# Minibinder variants against a Micromonosporaceae SCP orthologue domain

The target was a bacterial SCP orthologue domain-containing protein from Micromonosporaceae.

Target sequence: MPCRTGRARPRANVGNPTGGSYRPVVSSPHIKSAAVTAALVALDEGRTPERPVLRDAVRTLLATLAERAPGRSVEVRVPPYGAVQCIPGPRHTRGTPPNVVEMSPEVWLALASGRLEWGTAITEGRVRVSGTRADLSAHLPLELG

Starting binder sequence: LEELLEFLARMIEEDLRRGREPDERRVRRIIRRVAGEYRELASDYAGFIFYMLRTGRYDAALEYSRQFVEAVRELNAQ

Folding the sequences together gives this model.
């Protein structure tokens, strides 16, 4: 049995421009981890990170995913902070993407860091997936430096 | 709040029907009127909604407008 309380389905959705994050990535080639570190500390303490910290952590991890798994076959959305396209395969540029993964910022932090497994997130309804290629399992957790 | 969501939805639909691209400045102005003290949240949502509009993801733009309204309601209820 999981020790955590039961959980409602994730409800947050957001997107991004074709070819990367909808906002320019601030970080250089080496991943800045200050916001990610602070956000994960807050998560471990049962606190919600402050919005600027949460926003930067979400965007940094999305950029990392897109860098590690480049492609345009899946759109990953973490509203309201950002979205990326990633994973090789048939590309999509306009209209409704055929493969979408969407989740709350807290779920994204947990998946990216390995605190939550993809299969568990699916089973518990903590991510919304659409399309046959909407599967991030091969790319999670991210290597956080 | 519902009234502003309805107005935003109608504005998007009208722009699309007339073959016009939605204007980020107008969307941002409408969202800021609703947000009041939630300015940073509104700014993040406005940018995200405009991205959906610019890339042709119109159902998503409407859905995220609804999410924004719900988020403001939740903060106001605390």
């Amino acid at each position: 049995m999981p020790c955590r309380t039961g959980r409602a389905r994730p409800r947050a959705n957001v997107g991004n421009p074709t070819g990367g994050s909808y906002r320019p990535v601030v970080s250089s080639p080496h991943i800045k981890s200050a916001a990610v570190t602070a956000a994960l500390v807050a998560l471990d303490e049962g606190r919600t990170p402050e919005r600027p910290v949460l926003r930067d952590a979400v965007r940094t991890l999305l950029a990392t995913l897109a860098e590690r798994a480049p492609g345009r076959s899946v759109e990953v959305r973490v509203p309201p902070y950002g979205a990326v396209q990633c994973i090789p395969g048939p590309r999509h540029t306009r209209g409704t993407p055929p493969n979408v993964v969407e989740m709350s910022p807290e779920v994204w932090l947990a998946l990216a860091s390995g605190r939550l497994e993809w299969g568990t997130a699916i089973t518990e309804g903590r991510v919304r997936v659409s399309g046959t290629r909407a599967d991030l399992s091969a790319h999670l957790p991210l290597e956080l430096g | 709040l519902e009234e502003l969501l309805e107005f935003l939805a109608r504005m998007i639909e009208e722009d699309l029907r007339r073959g016009r691209e939605p204007d980020e400045r107008r969307v941002r102005r409408i969202i800021r009127r609703v947000a009041g003290e939630y300015r940073e949240l509104a700014s993040d949502y406005a940018g995200f909604i405009f991205y959906m509009l610019r890339t042709g993801r119109y159902d998503a733009a409407l859905e995220y407008s609804r999410q924004f309204v719900e988020a403001v309601r939740e903060l106001n209820a605390q």

All structures and outcomes here came from computer prediction, and no binding was measured.

1. The first mutant changed binder Y to G at position 51 and Q to E at position 67, and the predicted effect was negative. Y51, on helix 3, had hydrogen-bonded to target E75, whereas glycine made no lasting contact. On helix 4, Q67 had grazed target P79, and E67 lay against target P88 in a different pose. Glycine may also have destabilized helix 3.

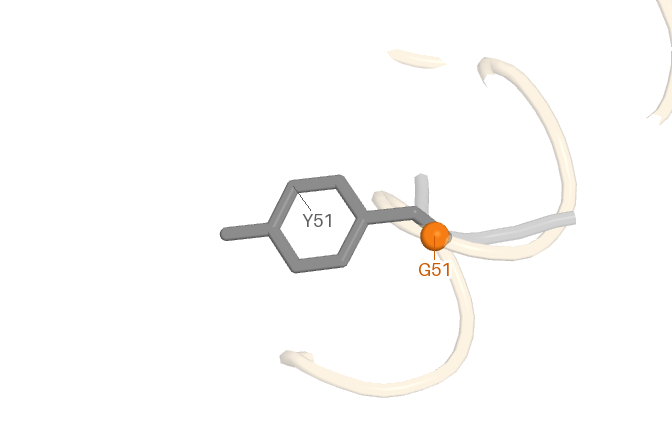
Y to G at position 51, with no target residue near enough to draw; close-ups show old side chains in gray, new ones in orange and target residues in blue. Only one of the repeated predictions is pictured each time, with dashes for its possible hydrogen bonds; the text goes by what most predictions agree on, which may be fewer bonds.

2. Substituting F to R at position 48 and E to Y at position 70 gave a mutant far inferior by the score. F48 had covered target P79, P80 and G82, while E70 had no stable contact. The mutant could not be placed reliably, plausibly because a patch of proline and glycine suits a flat nonpolar ring better than a flexible, charged side chain.

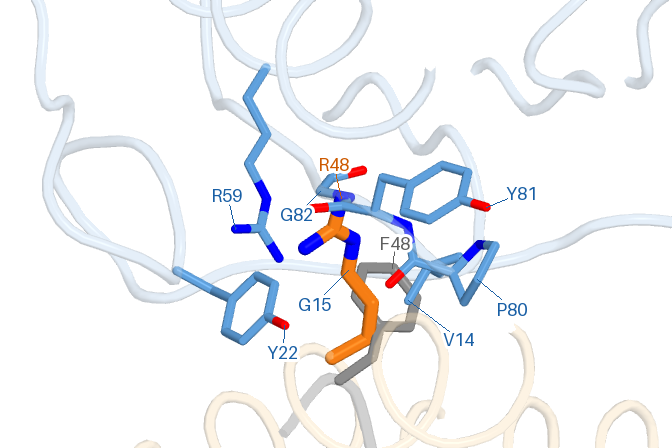
F to R at position 48, with target R59, P80, Y81 and G82.

3. Y to S at position 51, with A to D at position 60, had a strongly negative predicted effect. No dependable binding mode emerged. Serine was probably too short to reproduce the tyrosine's hydrogen bond to target E75, and aspartate, replacing an alanine that had brushed target R77, is a poorer helix former.

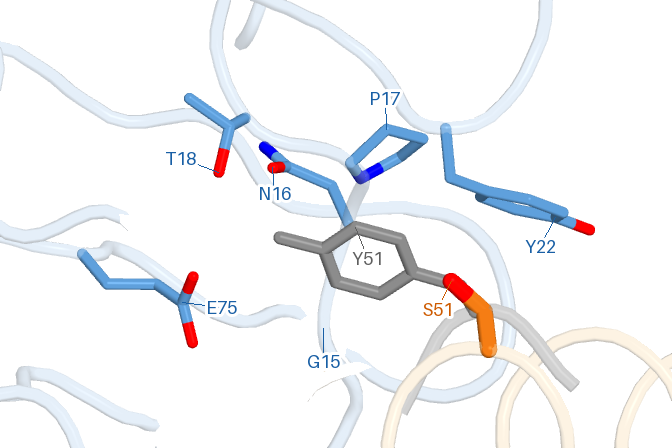
Y to S at position 51, with target T18, Y22 and E75.

4. The mutant with D to F at position 44 and R to N at position 57 was markedly inferior by the score. D44 had formed salt bridges with target R55 and R59, and the binder's loop residue R57 had paired with target E75. Both substitutions removed a complementary charge, which may explain why the binder's placement became uncertain.

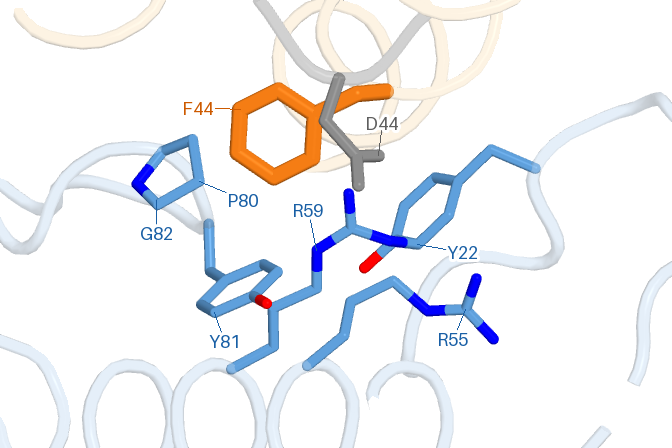
D to F at position 44, with target R55, R59, P80 and Y81.

5. For Y to L at position 51 with Q to R at position 67, the predicted effect was negative. L51 lacked the hydrogen bond to target E75 and only skimmed target A83. R67 gained a salt bridge to target E102 but sat near the like charge of target R128. The binder shifted, and its R54 and T55 lost backbone hydrogen bonds to target R94 and G95.

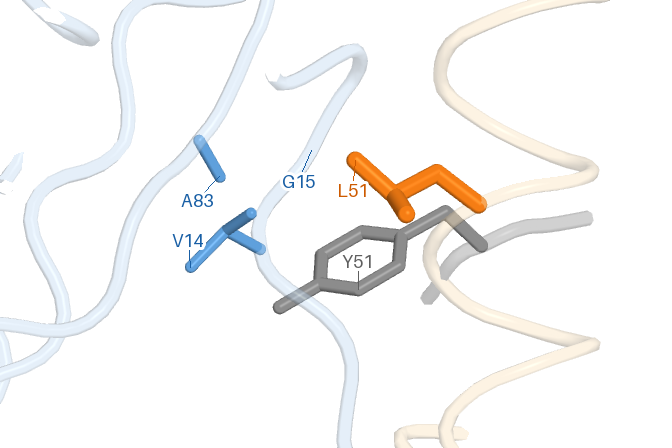
Y to L at position 51, with target V14, G15 and A83.

6. Changing M to S at position 52 and Q to N at position 67 left the binder far inferior by the score, with no trustworthy pose. M52 had rested against target R77, whereas Q67 had only a marginal contact. Methionine can lie along an arginine's aliphatic stem, and the short, polar serine presumably could not.

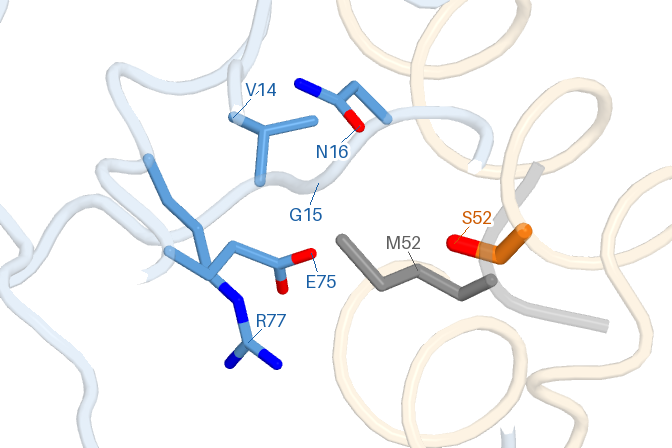
M to S at position 52, with target E75 and R77.

7. L to M at position 1 and V to L at position 34 had a strongly positive predicted effect. Neither loop position engaged the target before or after, so direct contacts did not explain the gain. The pose shifted, with binder E40 gaining a salt bridge to target R55 and binder R54 losing its backbone hydrogen bond to target R94. This mutant replaced the starting binder as the parent sequence.

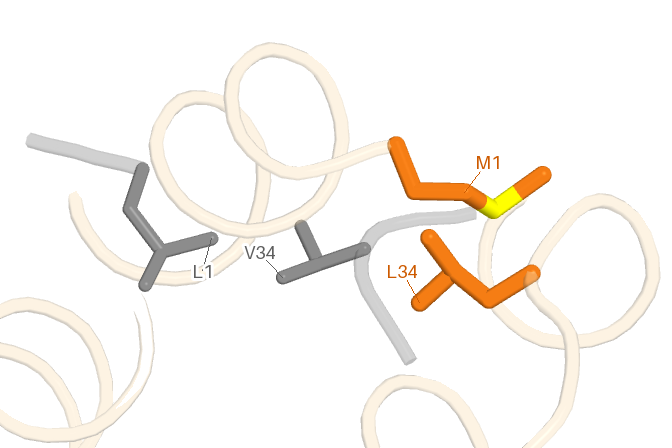
L to M at position 1 and V to L at position 34, with no target residue near enough to draw.

8. With T to W at position 55 and E to D at position 63, the mutant was superior by the score. T55 had no persistent contact in the parent sequence, but the broad tryptophan ring reached target R72 and Q85. The shorter D63 gave up a salt bridge to target R128 while escaping the like charge of target E102. As the pose adjusted, binder D44 and F48 settled against target R55 and R77, respectively, and binder Y51 hydrogen-bonded to target Q85. Both substitutions were carried forward.

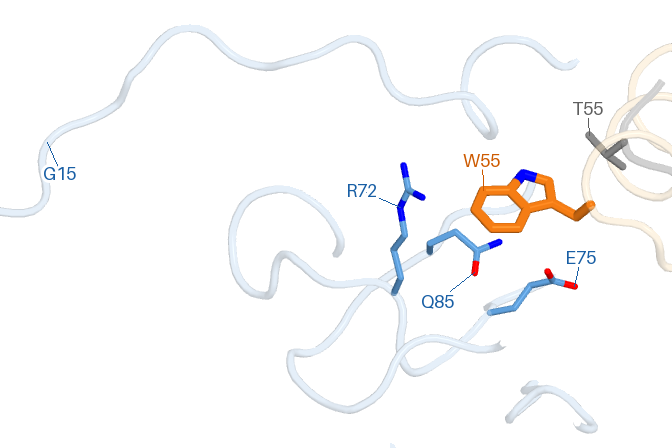
T to W at position 55, with target R72, E75 and Q85.

9. The predicted effect of E to D at position 37 with W to T at position 55 was negative. Position 37 made no stable contact either way. Restoring threonine removed the packing against target R72 and Q85, and binder Y51 lost its hydrogen bond to the latter. Together with mutant 8, this suggested that the tryptophan was useful, although it was never varied alone.

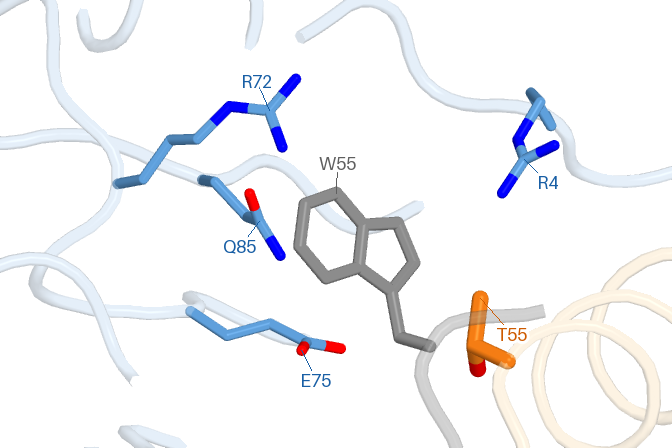
W to T at position 55, with target R72, E75 and Q85.

10. F to Y at position 48, combined with Y to A at position 51, was far inferior by the score. Y48 kept most of the phenylalanine's contacts, trading target V78 for A83, but A51 reached neither target A83 nor Q85. The binder moved, and its D44 lost the salt bridge to target R59 and packing against target R55 and P80. New backbone hydrogen bonds to target R59 apparently did not compensate.

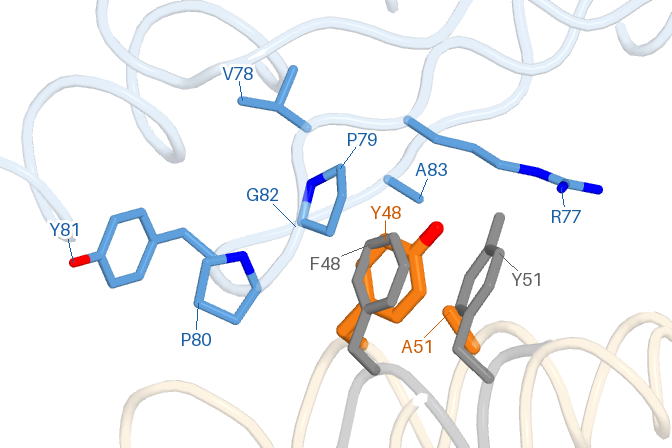
F to Y at position 48 and Y to A at position 51, with target R77 through A83.

11. Substituting R to K at position 57 and A to Y at position 60 had a large negative predicted effect, and the complex was no longer modelled with confidence. R57 had paired with target E75 and leaned on target P98. Lysine kept the charge, so the loss may reflect its shorter reach, crowding by the tyrosine near target R77, or both.

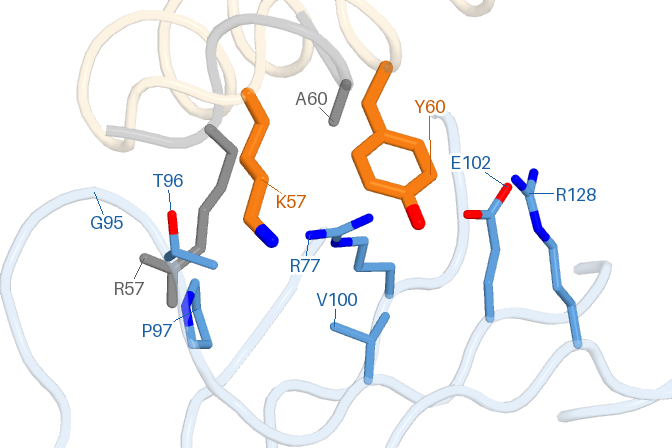
R to K at position 57 and A to Y at position 60, with target R77, P97 and E102.

12. The mutant carrying L to I at position 41 and Y to L at position 51 was superior by the score. I41 kept the contact with target R51. Binder L51 still lay against target A83 but could not hydrogen-bond to target Q85. In the shifted pose, binder W55 spread onto target E75, A83 and V84, which may have outweighed that loss. The same leucine had appeared in the inferior mutant 5, with R67 and without W55, so its value possibly depended on context. Both substitutions entered the parent sequence.

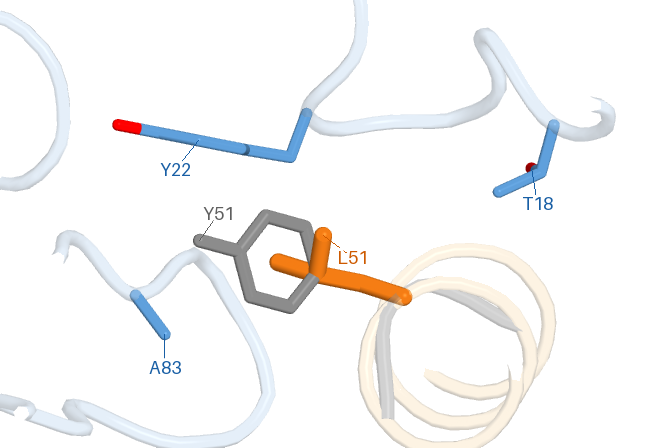
Y to L at position 51, with target T18, Y22 and A83.

13. For E to V at position 24 with Y to E at position 64, the predicted effect was strongly negative. E24 had no regular target partner, but Y64 had nestled against target R77, P79 and E102 and hydrogen-bonded to the last. Losing the ring and bringing a negative charge toward target E102 could account for the lack of a reliable pose.

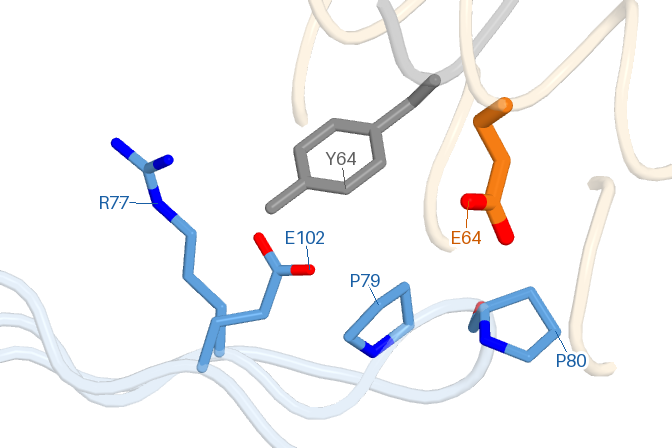
Y to E at position 64, with target R77, P79, P80 and E102.

14. E to R at position 24 and I to E at position 41 made the binder far inferior by the score. Position 24 still had no lasting contact. E41 lay against target R51 as isoleucine had, without forming a salt bridge, and binder F68 gained contact with target P79 and P80. These contacts did not explain the decline.

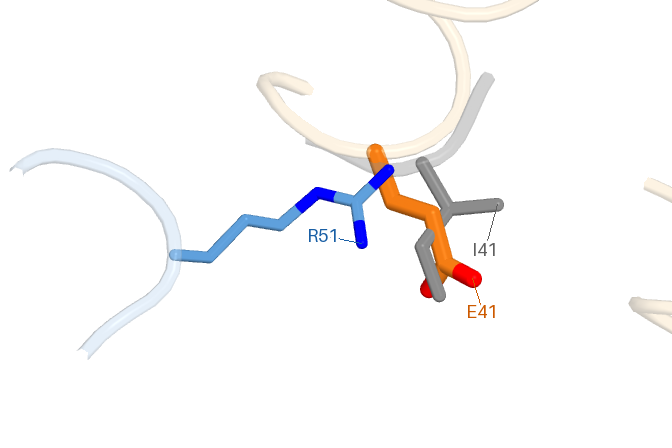
I to E at position 41, with target R51.

15. Changing S to E at position 43 and W to R at position 55 had a strongly negative predicted effect and left the pose unresolved. S43 had not engaged the target, whereas W55 had covered target strand residues E75, A83, V84 and Q85. Arginine might have paired with target E75, but this surface seemed to favor a broad ring.

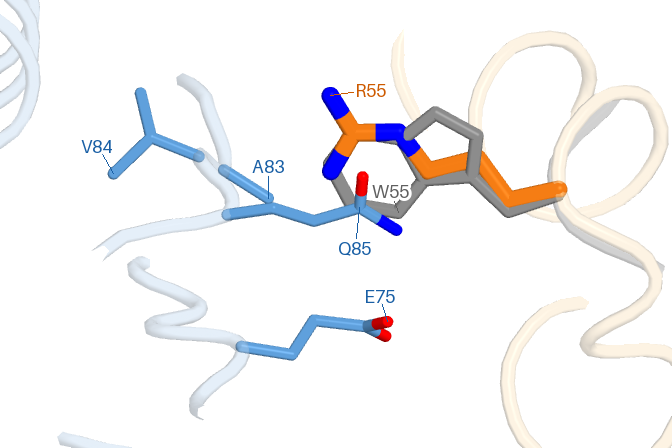
W to R at position 55, with target E75, A83, V84 and Q85.

16. The mutant with E to I at position 40 and D to N at position 44 was greatly inferior by the score and had no well-defined placement. E40 had formed a salt bridge with target R55, and D44 with target R51, R55 and R59. Since asparagine resembles aspartate in size and both substitutions removed an acid, lost charge was the likely cause.

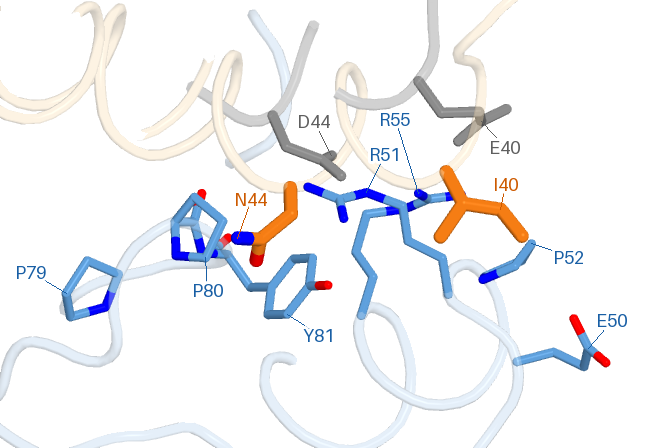
E to I at position 40 and D to N at position 44, with target R51, R55, P80 and Y81.

Mutant 12 was the best design overall, far superior to the starting binder by the score and with a confidently predicted interface. It retained the substituted residues M1, L34, I41, L51, W55 and D63.

Final binder sequence: MEELLEFLARMIEEDLRRGREPDERRVRRIIRRLAGEYREIASDYAGFIFLMLRWGRYDAALDYSRQFVEAVRELNAQ

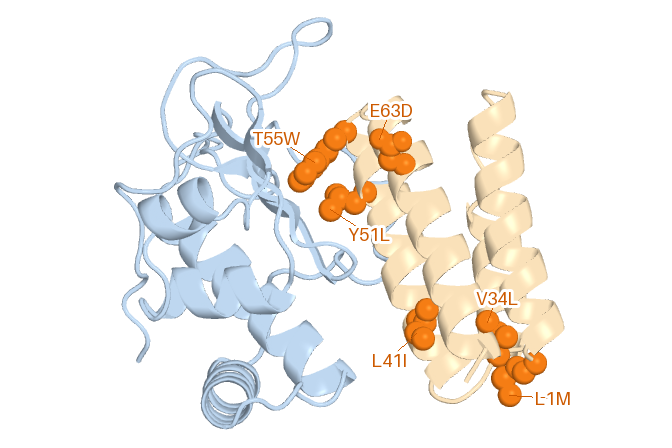
The final complex, with the target in pale blue, the binder in pale orange and side chains that differ from the start as orange spheres.

Because substitutions came in pairs, preferences at single positions remained inferences. The predictions favored a binder whose helix 3 presented acids, E40 and D44, to the target's arginine-rich helix, with nonpolar I41 beside target R51. Further along, they favored aromatic and aliphatic side chains: Y45 on target P80, F48 across the proline-containing stretch from target R77 to A83, L51 on target A83, M52 on target R77, and W55 over target E75 and A83 to Q85. Binder R57 supplied a positive partner for target E75, and binder Y64 offered a ring and a hydrogen bond to target E102. M1 and L34 were favored as a pair despite making no steady contact.

The predictions disfavored mutants that neutralized the acids at binder positions 40 and 44, put small residues at 51 or 52, replaced R57, or introduced charge at the packing positions 41, 48, 55 and 64.